# Minibinder edits against a Streptomyces transposase

Target, a transposase from Streptomyces: MVNRLRSHLREYYPAALAAFHGSGNLGLDSAHARVVLAAASTPSEASRLTRSRLCVLLKRAGRLRRGIETEAERLREIFRSDYPHQLPQVEQATGKQTQALVGQLDAACRSVNDLASATEESFLAHPDSEIITSFPGLSVMSGARVLAEVGDDRKRFADARALKAYSGAAPVTRASGRSHVVVARTVKNQRLASVGYMWAFAALRSQAPRKHYDRRRSGGERHTAALRNLFNKLLGCLYHCLQSRTVHDPERAFAAPMALVA

Starting minibinder: QEDPIDIFQKIIEDPEFQKLFEAFADSEDSGDKDLKADLREFFSEKLSDLSEEEKDEVKFLVASMADDADESDPFDLFLFHIFDAIKDQ

Here is the predicted structure of the unmutated complex.
Amino acid sequence: MVNRLRSHLREYYPAALAAFHGSGNLGLDSAHARVVLAAASTPSEASRLTRSRLCVLLKRAGRLRRGIETEAERLREIFRSDYPHQLPQVEQATGKQTQALVGQLDAACRSVNDLASATEESFLAHPDSEIITSFPGLSVMSGARVLAEVGDDRKRFADARALKAYSGAAPVTRASGRSHVVVARTVKNQRLASVGYMWAFAALRSQAPRKHYDRRRSGGERHTAALRNLFNKLLGCLYHCLQSRTVHDPERAFAAPMALVA
Amino acid sequence: QEDPIDIFQKIIEDPEFQKLFEAFADSEDSGDKDLKADLREFFSEKLSDLSEEEKDEVKFLVASMADDADESDPFDLFLFHIFDAIKDQ
């Protein structure tokens, strides 16, 4: 959808592409870009926008880190630059098409947000949610992903090793029904691997996982090896917590072996 | 000054990053121009709030991680896309 809007704007409204190109600035799919383009869907309309009007539009779309007034002046300067124009009738017609594309993009963004909220509600109602969210580095969103990939069938994995192999197993075989089977298996392996990467990295905020990571790093392991090791440790702990229906205890999970006496 | 690991953690905790990561994981085409552009745009916005020193430290961290990553490993694969997105920021 954003690519259709970008291609459409390129033909009659180059100032919009300059304003919302994304490299250090707001992109075309941002709420701020959508509000501005809905209010000024032609270069002629954009050139008439005042700083004050731009501030109102930008505030409606939400907060900006660079500040509303700074962004309004940046946009005003761009929209008043000397760009080639199409005939007025062409601008008017293409402007209406831009308004329709922006409306479609808004509806798509709302639909994605509604699906995410429903997933979170379903996860929080699940009996395993308390166990999963007791782990460092798991949020409601990432915890819901972990539950989706691991499932709630206690018999699915014979032991923690089976779950770890599933999460970091060899590339999925190219079975028959390829696009469907490959996508589903690739998505499961890549999705659990992606959640695992994000989980391990987020867990470094907590003392015990960070000490585990740092110990591996100081012993010469590279970043990705140390993170993969941490993920596998957390996943093994999760398996045992799910089997025993208990919340995570970082002191037990990361306790030094009794064989530390040397 | 924050630890560059902590800075990077805050960036990737954004739900938009998770959506991008999942989109790359679901894609058959790892060279998808639209996904690469979206990832570049995301990091452009997130890095814009950092000092030049902080940006350099995060870029160095990601480059170091990408250096020891394996493209054939699903756990490591996305690091190459992240590095590509930030190297010219």

All structures and binding effects described here are computed predictions, not measurements.

## K10E, I12F and D49E

With K10E, I12F and D49E in the binder, predicted affinity is higher, and this mutant becomes the working design. In helix 1, Ile12 rested on target Phe201, while Phe12 also reaches Tyr197 and Met198. An aromatic ring plausibly fills this hydrophobic patch better, although the edits are not separated. Glu10 grazes target Arg205, position 49 stays off the interface, and binder Asp68 loses its hydrogen bonds with the target's His223 backbone and Thr224.

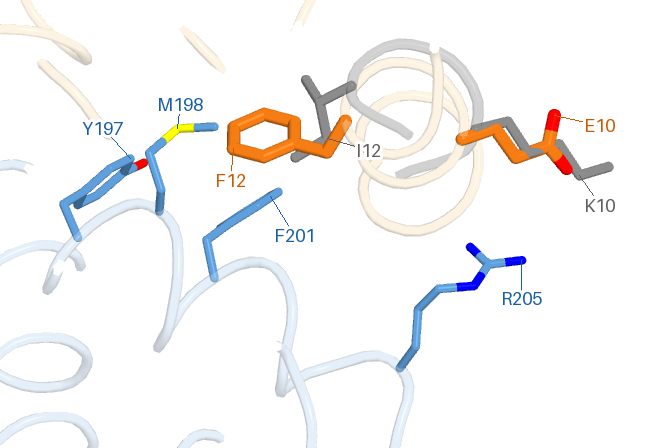
I12F and K10E near target Tyr197, Met198, Phe201 and Arg205, with the old binder laid onto the new pose, old side chains gray, new ones orange and target residues blue. Only one of the repeated predictions is pictured each time, with dashes for its possible hydrogen bonds; the text counts only contacts that most of the models share.

## E45S and D73E

The pair E45S and D73E ranks worse and is dropped. Glu45, in helix 3, lay against target Arg65, and the loop residue Asp73 formed a salt bridge with target Arg228. Serine gives up charge and reach, while glutamate extends the acid outward. The mutant cannot be placed reliably on the target, so its contacts are unknown.

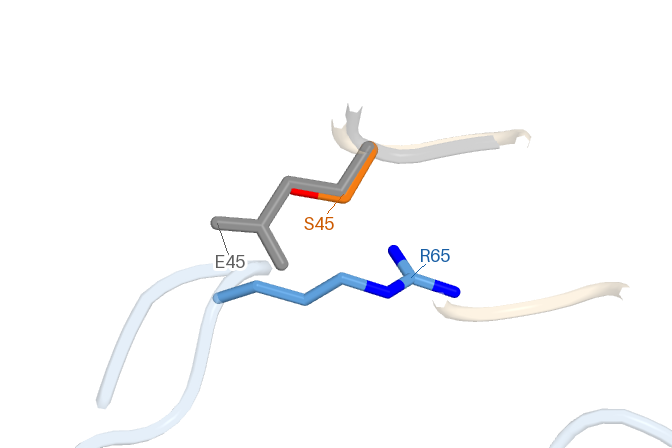
E45S beside target Arg65, with the mutant laid onto the earlier pose.

## I5V, S48A and D76N

Together, I5V, S48A and D76N are predicted to weaken binding greatly, and none is kept. Ile5, in helix 1, leaned on target Phe201, while Ser48 had no lasting partner. Asp76, in helix 5, touched target Thr224 and paired with Arg228. A smaller hydrophobe or the missing charge could be responsible, but the pose is too uncertain to tell.

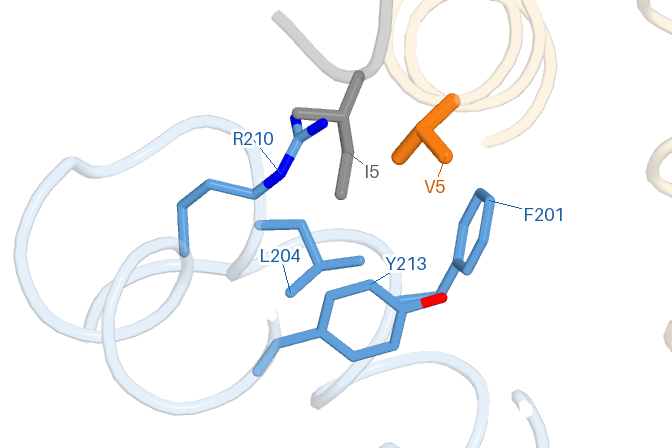
I5V amid target Phe201, Leu204, Arg210 and Tyr213.

## K19Q and D76N

Predicted affinity is lower with K19Q and D76N, so the working design stands. Lys19, in helix 2, had no consistent target contact. Asn76 preserves the shape of aspartate but lacks its charge for target Arg228. No dependable pose emerges.

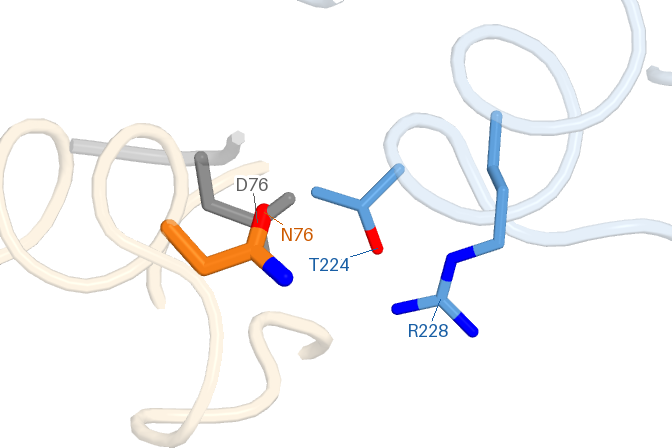
D76N beside target Thr224 and Arg228.

## A25K

A25K is computed to be strongly unfavorable and is discarded. Ala25, in helix 2, just brushed target Arg191. A long, positive lysine may crowd or repel that arginine, though there is no trustworthy pose to confirm this.

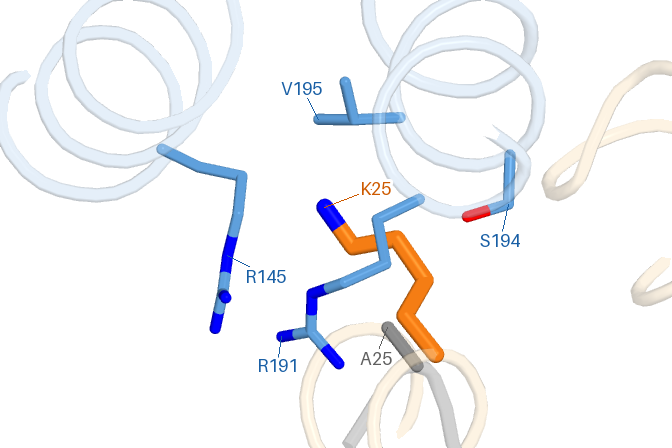
A25K near target Arg145, Arg191, Ser194 and Val195, with the mutant laid onto the earlier pose.

## D76N

On its own, D76N ranks far worse and is set aside, again without a reliable pose. The comparison suggests that Asp76, with its salt bridge to target Arg228, helps anchor this particular working design.

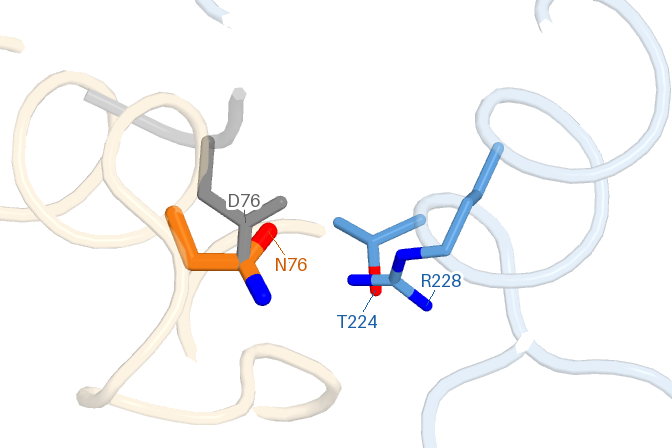
D76N next to target Thr224 and Arg228.

## E10L, D68E and D76E

The combination of E10L, D68E and D76E is predicted to weaken binding and is not retained. Leu10 removes an acid that skimmed target Arg205. Asp68, in helix 4, met target Arg222 and hydrogen-bonded to Thr224 in the working design. Both aspartate edits keep the charge but lengthen the side chain, and the uncertain pose leaves the cause open.

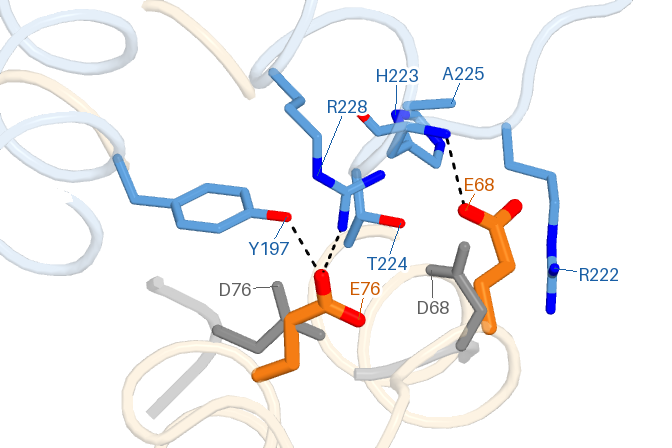
D68E and D76E near target Tyr197, Arg222, His223, Thr224, Ala225 and Arg228.

## D3E and D68E

With D3E and D68E, the mutant ranks worse and is left behind. Asp3, in the opening loop, formed a salt bridge with target Arg210, which Glu3 only grazes. Glu68 stays against target Arg222 but trades the Thr224 hydrogen bond for one to the His223 backbone. Either change could contribute.

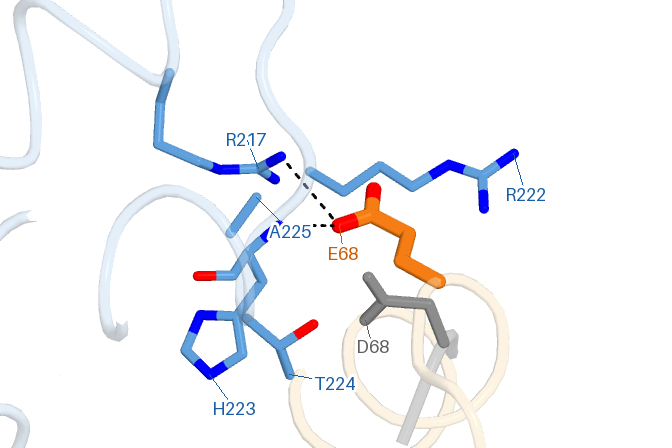
D68E among target Arg217, Arg222, His223, Thr224 and Ala225.

## D68E and D76N

Pairing D68E with D76N is computed to be favorable, and both edits enter the working design. Glu68 lies along target Arg222 and His223 and hydrogen-bonds to the His223 backbone. Asn76 still touches target Thr224, without the Arg228 salt bridge. Binder Ala69 now meets target Thr224, and binder Gln9 meets Ala202.

Since D76N alone ranks far worse, Glu68 appears to compensate, perhaps because its longer reach seats helix 4 differently. The Arg228 bridge from position 76 is therefore dispensable in this setting.

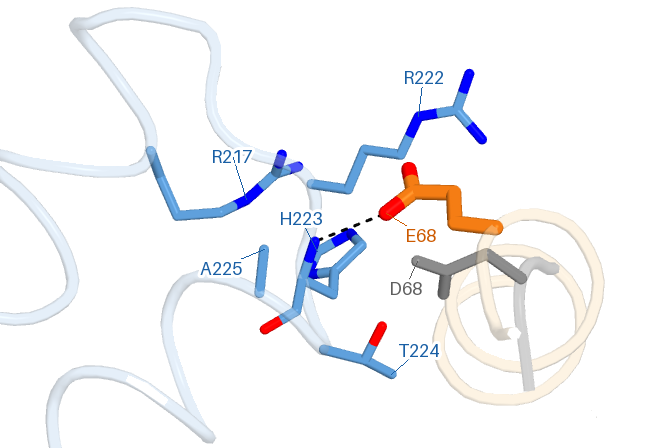
D68E with target Arg217, Arg222, His223, Thr224 and Ala225 around it.

## Q18R and D38E

Predicted affinity is lower for Q18R with D38E, and neither is adopted. Gln18, in helix 2, rested against target Met141, whereas Arg18 sits near target Arg205, where like charges probably repel. Position 38, in helix 3, remains a glancing contact. Binder Glu68 gains a hydrogen bond to the target's Thr224 backbone, but the recent Gln9 and Ala69 contacts disappear.

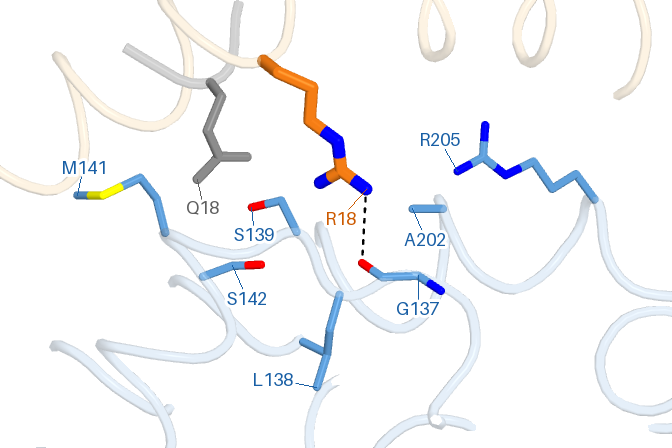
Q18R near target Gly137, Leu138, Ser139, Met141, Ser142, Ala202 and Arg205.

## E22M

E22M is predicted to strengthen binding and joins the working design. Glu22, in helix 2, touched target Met141 and formed a salt bridge with Arg145. Met22 gives up the bridge and nestles against target Met141, Ser142 and Arg145, suggesting that flexible nonpolar bulk suits this spot better than charge. Binder Gln18 gains a hydrogen bond to target Ser139, and binder Phe42 reaches target Arg65. Binder Phe17 and Phe78 leave target Met198, and Gln9 leaves Ala202.

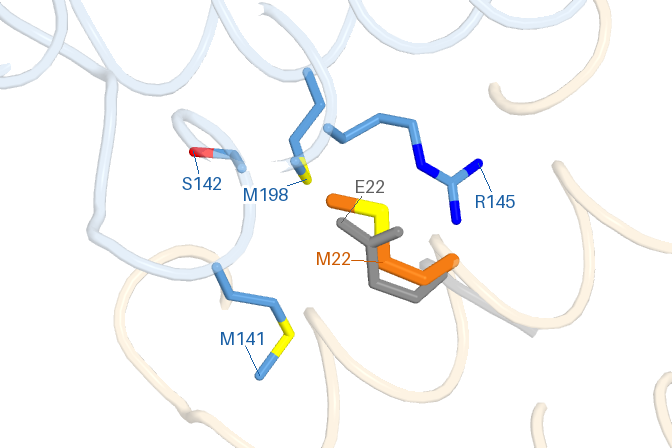
E22M beside target Met141, Ser142, Arg145 and Met198.

## F42A

The F42A mutant ranks far worse, so Phe42 stays. This helix 3 ring lay against target Arg65, and alanine makes no lasting contact. Binder Gln18 also loses target Ser139, and binder Phe21 loses Ser194 and Val195, despite gains at Gln9 and Met22. Such scattered changes suggest that the ring may also support the binder's fold.

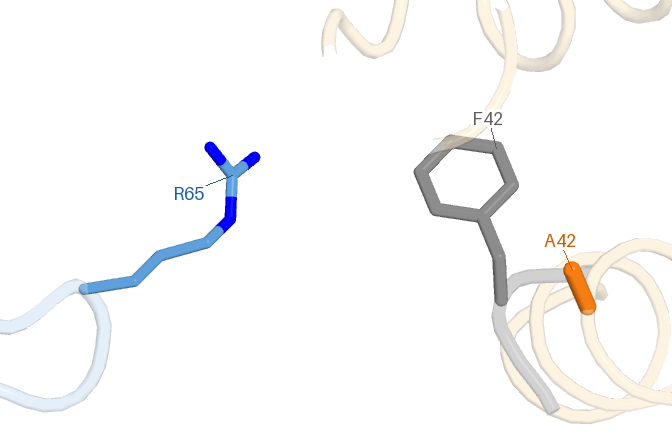
F42A next to target Arg65.

## K19Q

K19Q alone is computed to be strongly unfavorable and is rejected. Lys19 now touches target Met141 in the working design, but so does Gln19, so the local contacts do not explain the drop. Elsewhere, binder Gln18, Asp38 and Phe42 lose contacts with target Met141, Ser23 and Arg65, respectively, while binder Gln9 and Asp73 gain others.

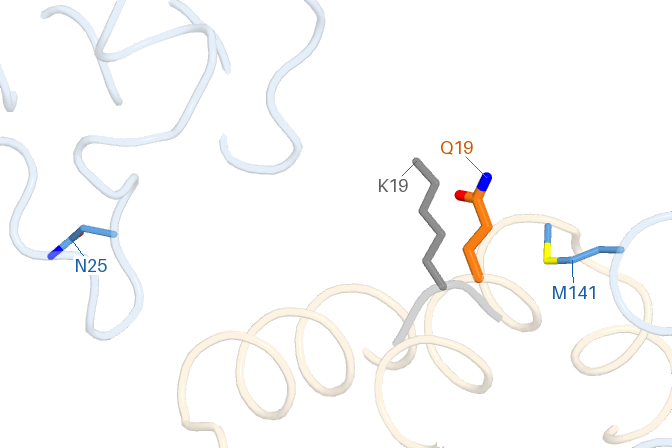
K19Q near target Asn25 and Met141.

## Q18M and K19Y

Q18M with K19Y is predicted to weaken binding, leaving the working design unchanged. Met18 touches target Met141 and Ser142 but loses the Met198 contact and the Ser139 hydrogen bond made by glutamine's amide. Tyr19, like lysine, meets target Met141. Binder Phe17 regains target Met198, while binder Asp38, Phe42 and Asn76 lose contacts. The missing hydrogen bond may matter, though neither edit is isolated.

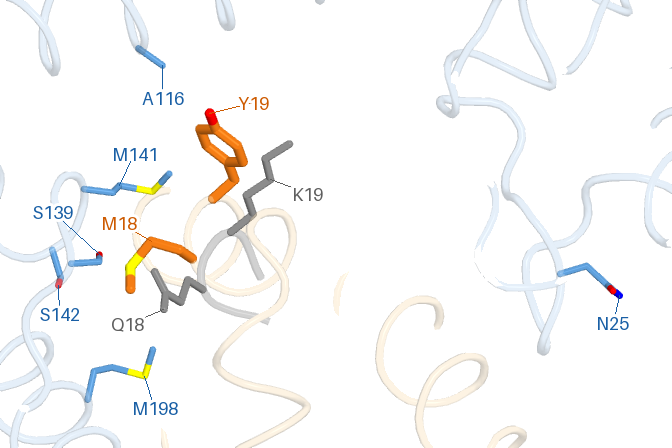
Q18M and K19Y near target Asn25, Ala116, Ser139, Met141, Ser142 and Met198.

## D3E and P15R

With D3E and P15R, predicted affinity is higher, and both are kept. Pro15, in helix 2, only skimmed target Met141, whereas Arg15 lies against it and forms a salt bridge with target Glu120. Binder Gln9 gains a hydrogen bond to the target's Ala202 backbone. Glu3 abandons the bridge to target Arg210, and binder Ile5, Asp38 and Phe42 each lose a contact. Arginine, with its hydrocarbon stem and charged tip, is the likelier source of the gain, but it is not tested alone.

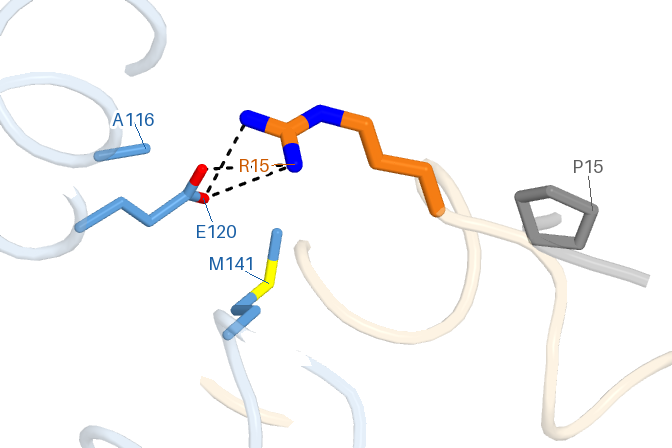
P15R beside target Ala116, Glu120 and Met141.

## The final design

The best design carries D3E, K10E, I12F, P15R, E22M, D49E, D68E and D76N. It ranks far better than the start, and its interface is predicted with confidence.

Final sequence: QEEPIDIFQEIFEDREFQKLFMAFADSEDSGDKDLKADLREFFSEKLSELSEEEKDEVKFLVASMADEADESDPFNLFLFHIFDAIKDQ

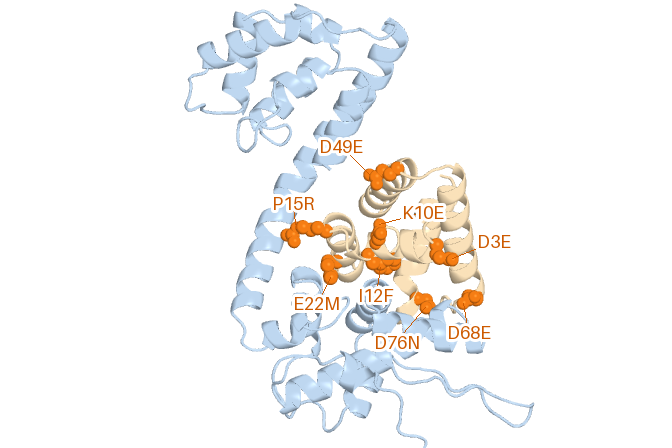
The final complex, with the target pale blue, the binder pale orange and side chains that differ from the start as orange spheres.

## What the predictions favor against this target

The predictions favor hydrophobic coverage of target Tyr197, Met198 and Phe201, supplied by binder Ile5, Phe8, Phe12, Phe21, Met65 and Leu79. Binder Phe75 adds an aromatic ring against target Gly196, Tyr197, Leu227, Arg228 and Phe231.

Around target Met141, the favored binder has methionine at 22, lysine at 19, glutamine at 18 to hydrogen-bond with target Ser139, and arginine at 15 to reach target Glu120.

Acids meet the surrounding arginines: binder Asp6, Glu13, Asp26 and Asp73 pair with target Arg210, Arg205, Arg145 and Arg228, respectively. Binder Gln9 and Glu68 hydrogen-bond to the target backbone at Ala202 and His223. Not every salt bridge is needed, since those from positions 3, 22 and 76 are lost in mutants that rank better.

The predictions argue against lysine at 25, alanine at 42 and glutamine at 19, and less directly against arginine at 18. Asparagine at 76 is favored only alongside Glu68, so those positions are best judged together.